Engineer: The target is a DUF2786 domain-containing protein from unclassified Caudoviricetes, possibly just one domain of it.

Target sequence: MSKLDAIKETIKNLRARASDEASSESEAMAAIAHADKLMQKHELTVEDLEIAVNVGGIVKAEWTRGTRKLHPVEYVANAVSQLSETKGWVVTDSEKQALVFMGFDPDVEFALYLIDLVYNAMEIEWEAFRAGAAYENTPRNRRGKLREDFMRGMAGRIREKMTEMVAVRRTQAPEVKSGGTGLVVAKRNMIAEALAAEDINIRKRRASKKKKVDASAYFAGREAGDRTNITTGIEA

Starting minibinder: MSKKKLKKAKKKLAKMEKVFDKKSNKVLNFDFDDYSPEELEKLGYLPFGGPPFSEEQLKKIKIQDKMYKKLMKQLKYVEELEK

Predicted structure:
């Protein structure tokens, strides 16, 4: 067995241990980090490895309000998935829509935490905006549009900030320069294997038609998003 | 407090609001229907959430962020004159 073959086998065993249902959260994360470190050191990608499908350790969880329409917090969902290294999508049944996140258990818990954090911040800032003159001076039949436009502006700015955080973390992680993002790619592939094993086919959503916005509400929302502190939740 | 000064400040505010609304909607006028799914993915379109903004469009939006702050400063000035 060559040195490279031995290293590949070690990486495969670490990935298998990370997926094992008997592994604790801490053990799974340690095994993934070790596998990624070895892949980075030896410039290996997941394509360089023949890895058996192992879906252990991958879980799903939902975020929902129990309502038919998702909250505008959905606009940050992909940024949350990138930060948490999970896969997110929307599920719909006759009564409700929900965000679903799939990944390792601590990552999924983190994704749900971030969604809750942003949701609560958006509701708090909306109530502050609603108490102001701009809302009171708007006819009742247009007040729903003010909320929508404010929420889109806020979610948009928070999404930008989260995307910047992902980019910063990548700059600080040396494995980015090796042509592989070892740990991130390894997690992504294990999640893809779990999706396939469960026969889950995620369809892309159709783009919404563009609507004219109330600019003051939209940019008030962006200012609120700029004030929103998401760093404390990420450093935990 | 001069009523003339307040009238001038309100007129300036009204002009700023009109310009801000017009420019903001022009900047935010992104037509999704002109793009293929592949083009949207290159622009960073996510499976859910709103359309991504290109770097060029984000620069224009950030200019409008600054204009919004100027608008809010003028609004606050008018409110102070009304006290």

How does the binder sit?

Analyst: All structures and binding effects here are computed, with none measured. The binder's first and third helices meet the target helix carrying Phe219, and binder Asp65 forms a salt bridge with target Arg222. A short binder strand runs beside target Lys210, while binder Phe48 reaches from a loop to target Ala77, Trp89, Val90 and Leu99.

Engineer: What does Tyr45Asn do, in that loop?

Analyst: The mutant is predicted to bind better and becomes the working design. The tyrosine has no lasting contact, whereas asparagine hydrogen-bonds to target Trp89, lies against Ile202 and pairs backbones with Arg203. A small polar side chain seems to let the loop settle in.

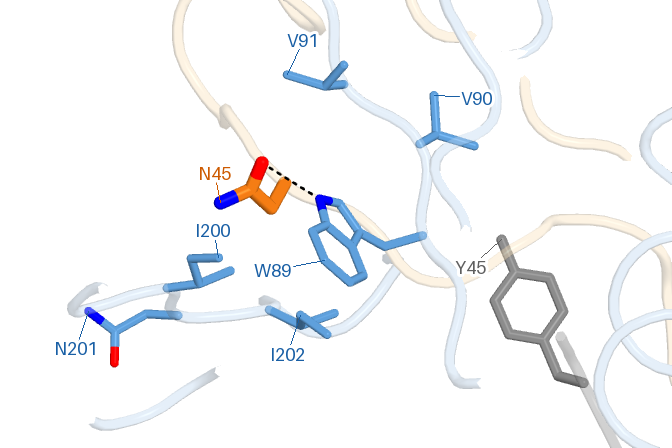
Tyr45Asn near target Trp89 and Ile202, with the old side chain gray, the new one orange and target residues blue. Only one of the repeated predictions is pictured each time, with dashes for its possible hydrogen bonds; the text goes by what most predictions agree on, which may be fewer bonds.

Engineer: And Glu39Leu in the second helix, with Tyr68His in the third?

Analyst: Predicted binding is worse. Leucine gives up a salt bridge to target Arg206, while histidine keeps the tyrosine's contacts with target Phe219 and Ala220. The lost charge pair is a plausible cause, though neither replacement is tested alone.

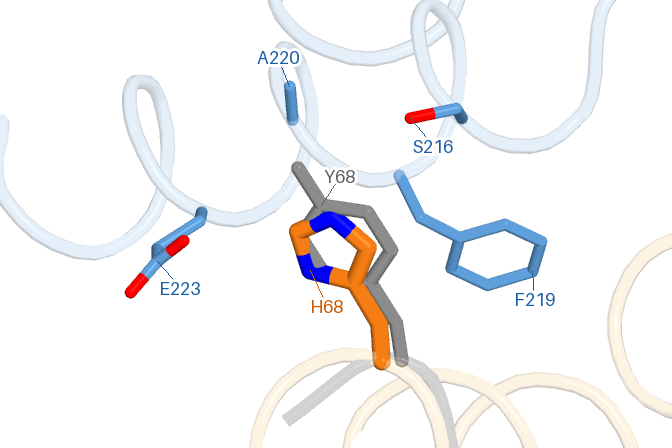
Tyr68His beside target Phe219 and Ala220.

Engineer: What about Leu28Phe, just past the first helix, with Pro37Asp in the second?

Analyst: This mutant is far less likely to bind, by the model. Phenylalanine retains target Val213, Tyr218 and Phe219 and adds Ala215, but neighbouring binder Phe30 and Phe32 lose packing. Position 37 also loses its backbone hydrogen bond to target Arg68. The larger ring may disturb the strand, but either replacement could be responsible.

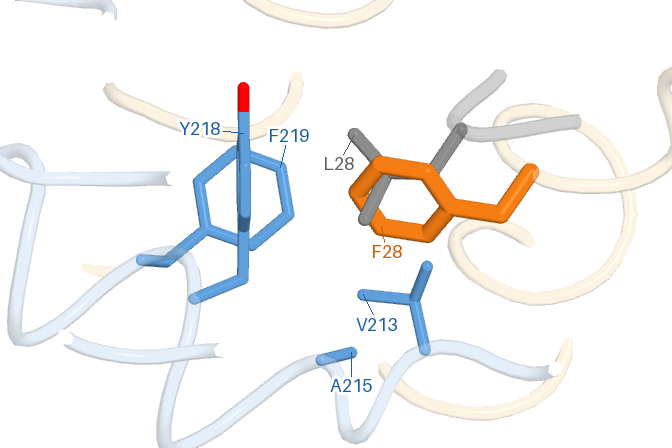
Leu28Phe among target Val213, Ala215, Tyr218 and Phe219.

Engineer: Suppose we combine Leu28Gln, Glu41Gln and Phe48Leu.

Analyst: That is predicted to bind much worse. Polar Gln28 leaves the target's hydrophobic patch around Tyr218, and neutral Gln41 loses a salt bridge to target Arg68. The smaller Leu48 no longer reaches target Val90, Leu99 or Phe101. Any of these losses could matter.

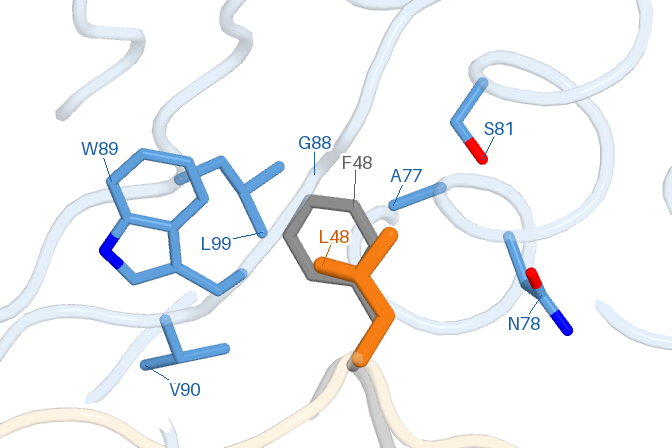
Phe48Leu near target Ala77, Trp89, Val90 and Leu99.

Engineer: How about Ser24Ala and Gln64Ser, in the first and third helices?

Analyst: The model makes binding far less likely. Both new side chains touch target Phe219, so local contacts explain little. Farther away, binder Asp33 and Leu46 lose hold of target Arg205.

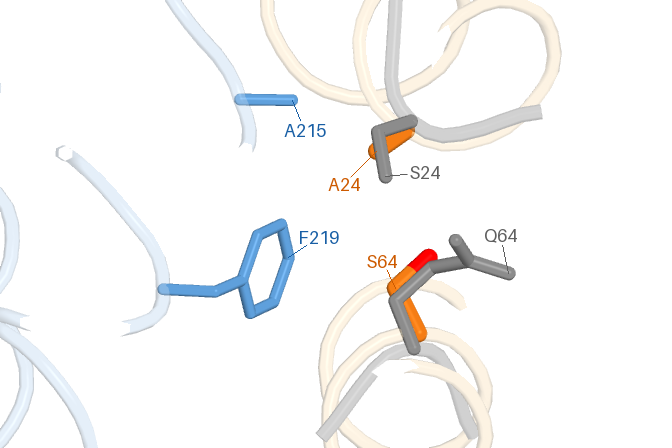
Ser24Ala and Gln64Ser near target Ala215 and Phe219.

Engineer: And Lys76Arg, farther along the third helix?

Analyst: Predicted binding is about the same, so lysine stays. Both side chains are positive, and neither keeps contact with the target.

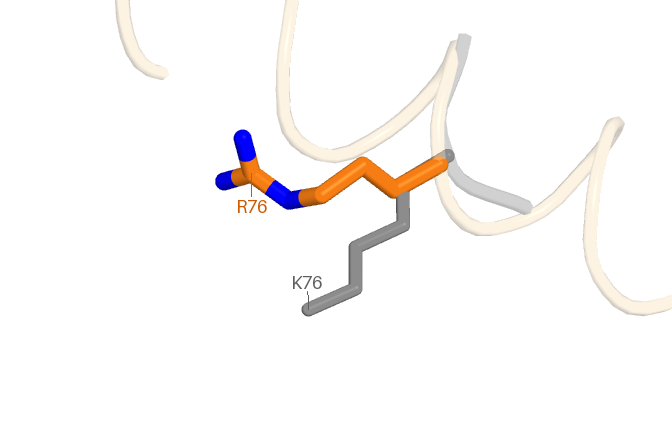
Lys76Arg, with no target residue close enough to draw.

Engineer: What happens with Phe30Ile in the strand?

Analyst: It is about as likely to bind, by the model, and is not adopted. Isoleucine loses the ring's contact with target Tyr218, while binder Gly50 regains a backbone hydrogen bond to target Arg159. The ring appears dispensable in this design.

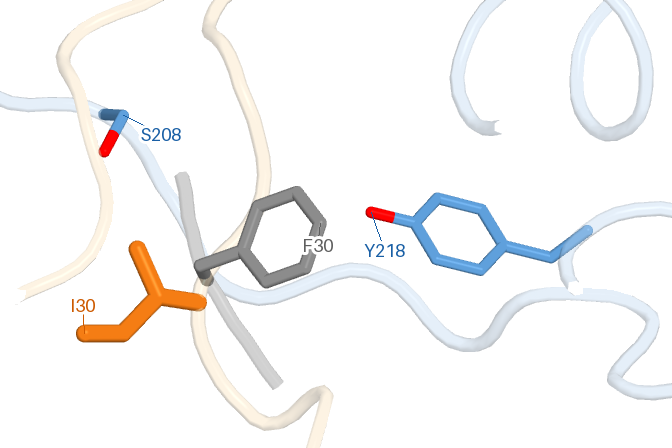
Phe30Ile near target Ser208 and Tyr218.

Engineer: What of Asn25Glu in the first helix, with Gly49Ala in the loop?

Analyst: Together they are predicted to bind better, and both enter the working design. Asn25 only grazes target Val213, whereas Glu25 makes a backbone hydrogen bond to target Lys212 and brings negative charge to a lysine-rich stretch. Ala49 trades glycine's backbone bond to target Glu74 for packing against Tyr75. Either or both may help.

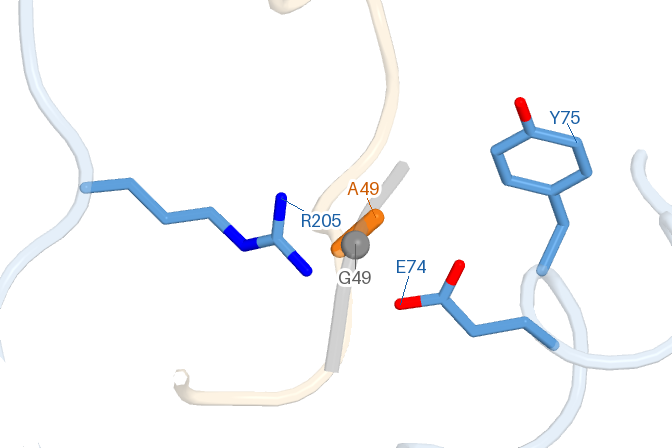
Gly49Ala beside target Glu74 and Tyr75.

Engineer: Next is Asn29Tyr, just before the strand.

Analyst: The mutant is predicted to bind worse. Tyrosine keeps target Lys210 and also reaches Lys212, but binder Asp31 stops packing against Lys210. The ring may displace its neighbour.

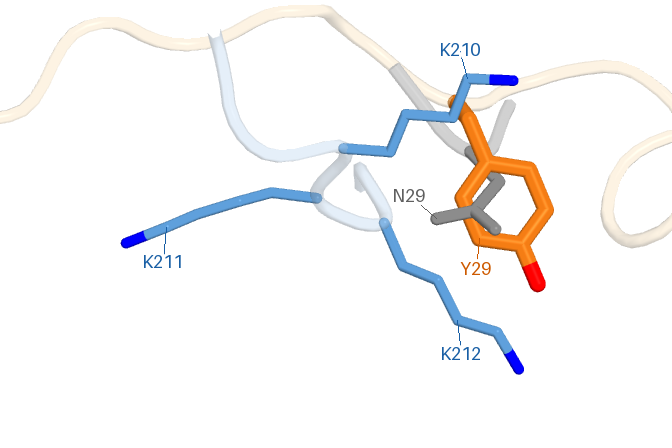
Asn29Tyr alongside target Lys210, Lys211 and Lys212.

Engineer: And Phe30Leu and Asp31Pro in the strand, together with Pro37Tyr?

Analyst: By the model, this mutant is more likely to bind, and it becomes the working design. Leu30 keeps target Val213, Tyr218 and the backbone pairing with Lys211, and adds Arg152. Pro31 exchanges a salt bridge with target Lys210 for a backbone hydrogen bond to Arg152. Where Pro37 only brushes target Arg68, tyrosine lies against Arg68, Thr92 and Ser94 and hydrogen-bonds to the backbones of Asp93 and Lys96. A ring with a polar tip seems well suited there, though the credit cannot be divided.

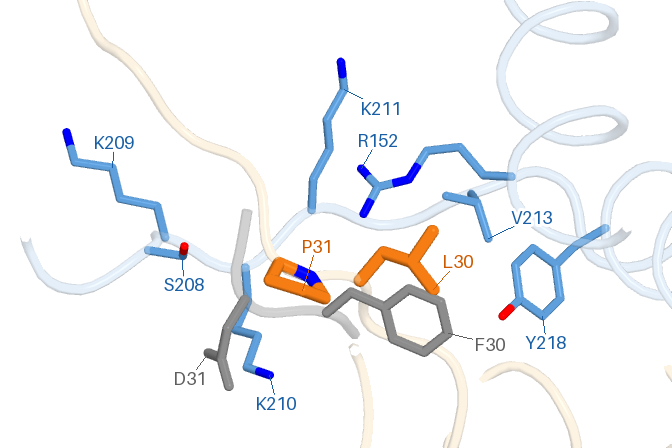
Phe30Leu and Asp31Pro near target Arg152, Lys210, Val213 and Tyr218.

Engineer: What does Asp33Asn do, just after the strand?

Analyst: It leaves predicted binding essentially unchanged, and aspartate stays. The salt bridge to target Arg205 and hydrogen bond to Ser208 fade to glancing contacts, so they appear to contribute little.

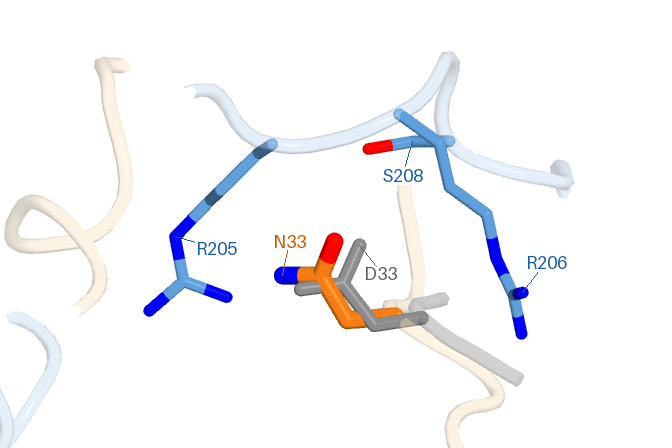
Asp33Asn near target Arg205, Arg206 and Ser208.

Engineer: Back in the strand, what about Leu30Val?

Analyst: It is predicted to bind worse. Valine loses target Arg152, Val213 and Tyr218, along with the backbone pairing to Lys211, and binder Pro31 loses its bond to Arg152. Leucine's reach probably matters in this version of the strand, although isoleucine is tolerated in the earlier one.

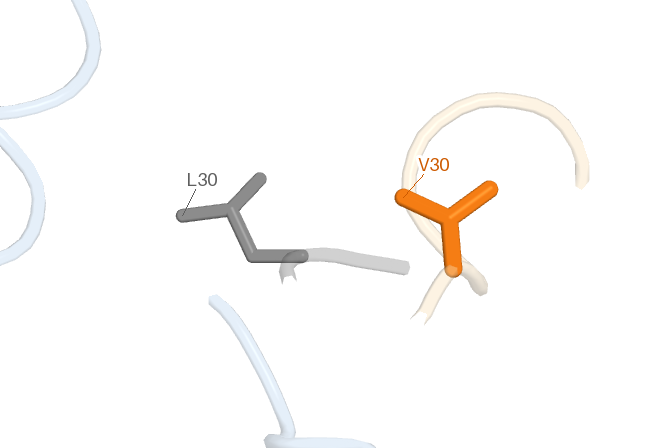
Leu30Val, with the old binder laid onto the new pose and no target residue close enough to draw.

Engineer: And Tyr35Phe, before the second helix, with Tyr37Pro?

Analyst: The pair is less likely to bind, by the model. Lacking a hydroxyl, Phe35 still touches target Arg206 but loses the hydrogen bond to its backbone. Pro37 keeps only target Arg68, giving up the tyrosine's other packing and its hydrogen bonds. Binder Asp34 also loses its salt bridge to Arg206.

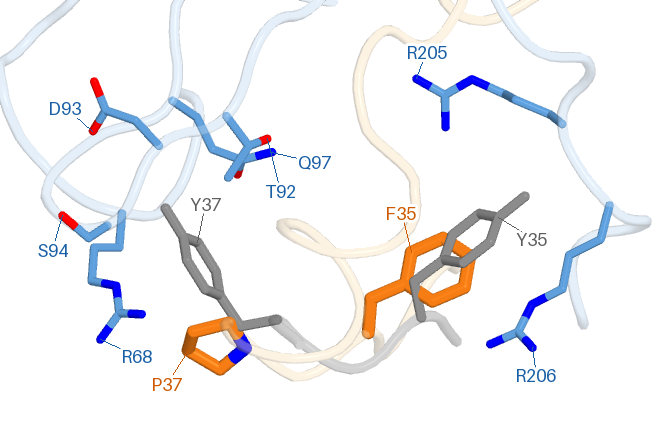
Tyr37Pro and Tyr35Phe near target Arg68, Thr92, Ser94 and Arg206.

Engineer: How do Leu46Tyr and Pro51Glu in the loop fare with Asp65Leu in the third helix?

Analyst: Predicted binding is far worse. Tyr46 gains hydrogen bonds to target Thr92 and Gln97 but leaves Arg203, and Glu51 adds a salt bridge to target Arg159. Leu65 loses the salt bridge to target Arg222. That loss, or a loop loosened without its proline, may outweigh the new bonds.

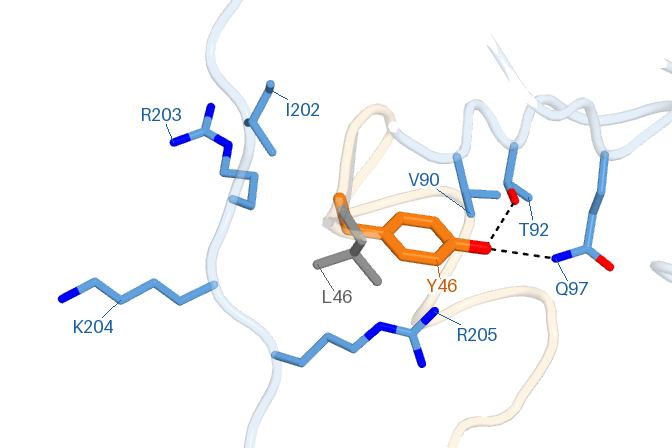
Leu46Tyr among target Val90, Thr92, Gln97 and Arg205.

Engineer: What about Leu40Ile in the second helix?

Analyst: This mutant is predicted to bind much worse. Both side chains touch target Thr92, so that contact does not explain it. Isoleucine branches nearer the backbone and suits helices less well, which might shift the binder: its Leu30 and Pro31 lose target Arg152, and its Asp34 loses the Arg206 salt bridge.

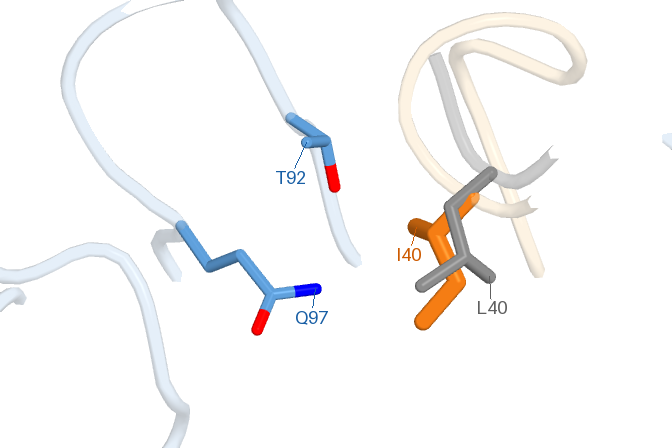
Leu40Ile beside target Thr92 and Gln97.

Engineer: And Tyr35Ser alone?

Analyst: The model shows little difference in binding, so tyrosine stays. Serine loses both the packing and the hydrogen bond with target Arg206. That tolerance suggests Tyr37Pro is the costlier half of the earlier pair.

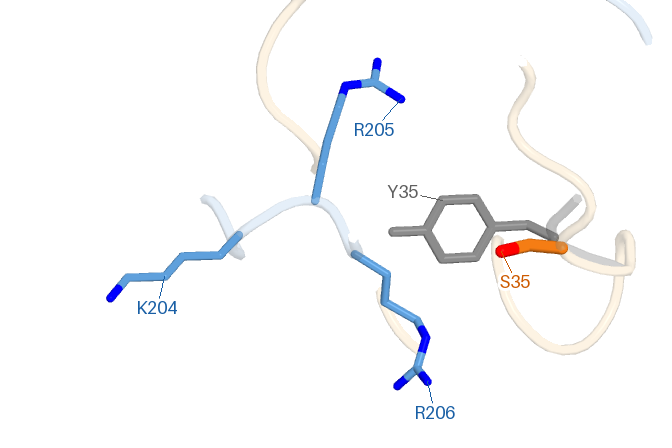
Tyr35Ser near target Lys204, Arg205 and Arg206.

Engineer: What happens with Leu28Lys and, in the second helix, Leu43Glu?

Analyst: Binding becomes less likely, by the model. Lys28 pairs backbones with target Val213 but abandons leucine's packing against Val213, Ala215, Tyr218 and Phe219. Glu43 scarcely reaches target Arg203, which leucine lies against, despite their opposite charges. Lost nonpolar contact at either site could explain it.

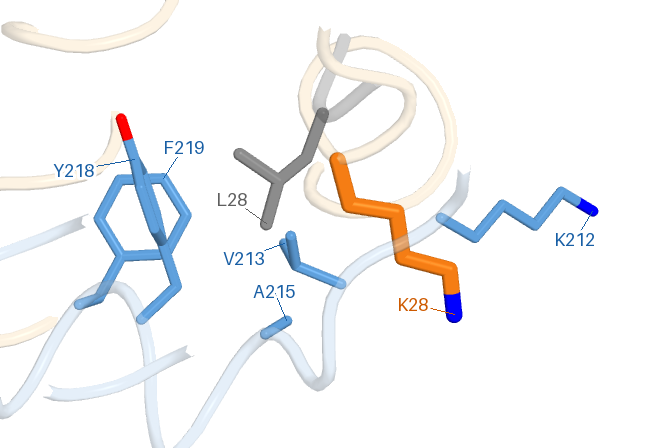
Leu28Lys near target Val213, Ala215, Tyr218 and Phe219.

Engineer: And Pro47Glu in the loop, with Lys69Ala in the third helix?

Analyst: Predicted binding hardly moves, and neither is kept. Glu47 trades packing against target Ile202 and Arg203 for Lys204 and Arg205, adding hydrogen bonds to the target backbone. Ala69 loses a salt bridge to target Asp226. The effects may be small, or may cancel.

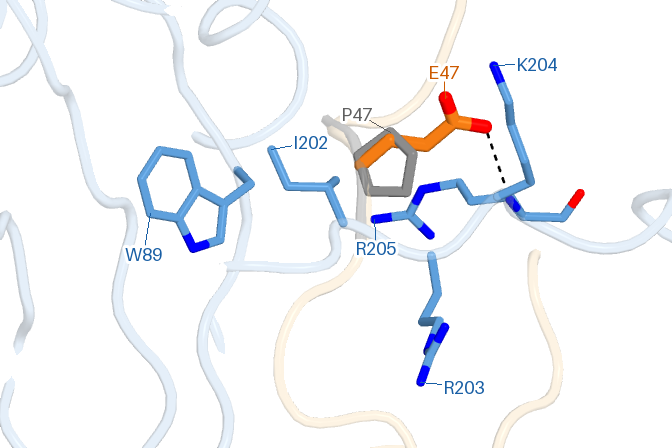
Pro47Glu beside target Ile202, Arg203, Lys204 and Arg205.

Engineer: Which design comes out best overall?

Analyst: The one carrying Asn25Glu, Phe30Leu, Asp31Pro, Pro37Tyr, Tyr45Asn and Gly49Ala. It is predicted to bind far better than the start, with a confidently modelled interface.

Final sequence: MSKKKLKKAKKKLAKMEKVFDKKSEKVLNLPFDDYSYEELEKLGNLPFAGPPFSEEQLKKIKIQDKMYKKLMKQLKYVEELEK

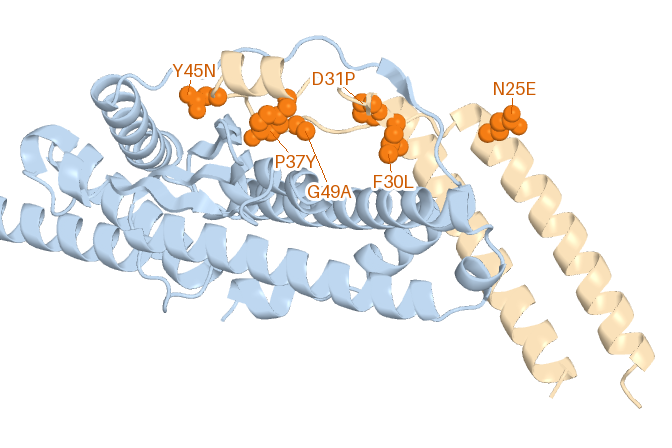
The final complex, with the target pale blue, the binder pale orange and side chains that differ from the start as orange spheres.

Engineer: So what does this target want from a binder?

Analyst: The predictions favor nonpolar packing around target Val213, Tyr218 and Phe219, supplied by binder Phe20, Leu28, Leu30, Ile61 and Tyr68. Near target Trp89, they favor a small hydrogen-bonding asparagine at binder position 45, with Phe48 reaching Leu99 and Phe101. Single replacements support keeping Asn29, Leu30, Leu40 and Asn45. The support for Glu25, Leu28, Pro31, Tyr37, Phe48 and Ala49 comes from combined replacements and is less certain, as is that for acidic Glu39 and Asp65 facing target arginines. Binder positions 33, 35 and 76 tolerate the single replacements tried.

The predictions argue against tyrosine at binder position 29, valine at 30 and isoleucine at 40, and more tentatively against aromatic or polar side chains at 28. They also caution against judging a replacement by its new contacts alone, since several mutants gain contacts and are still predicted to bind worse.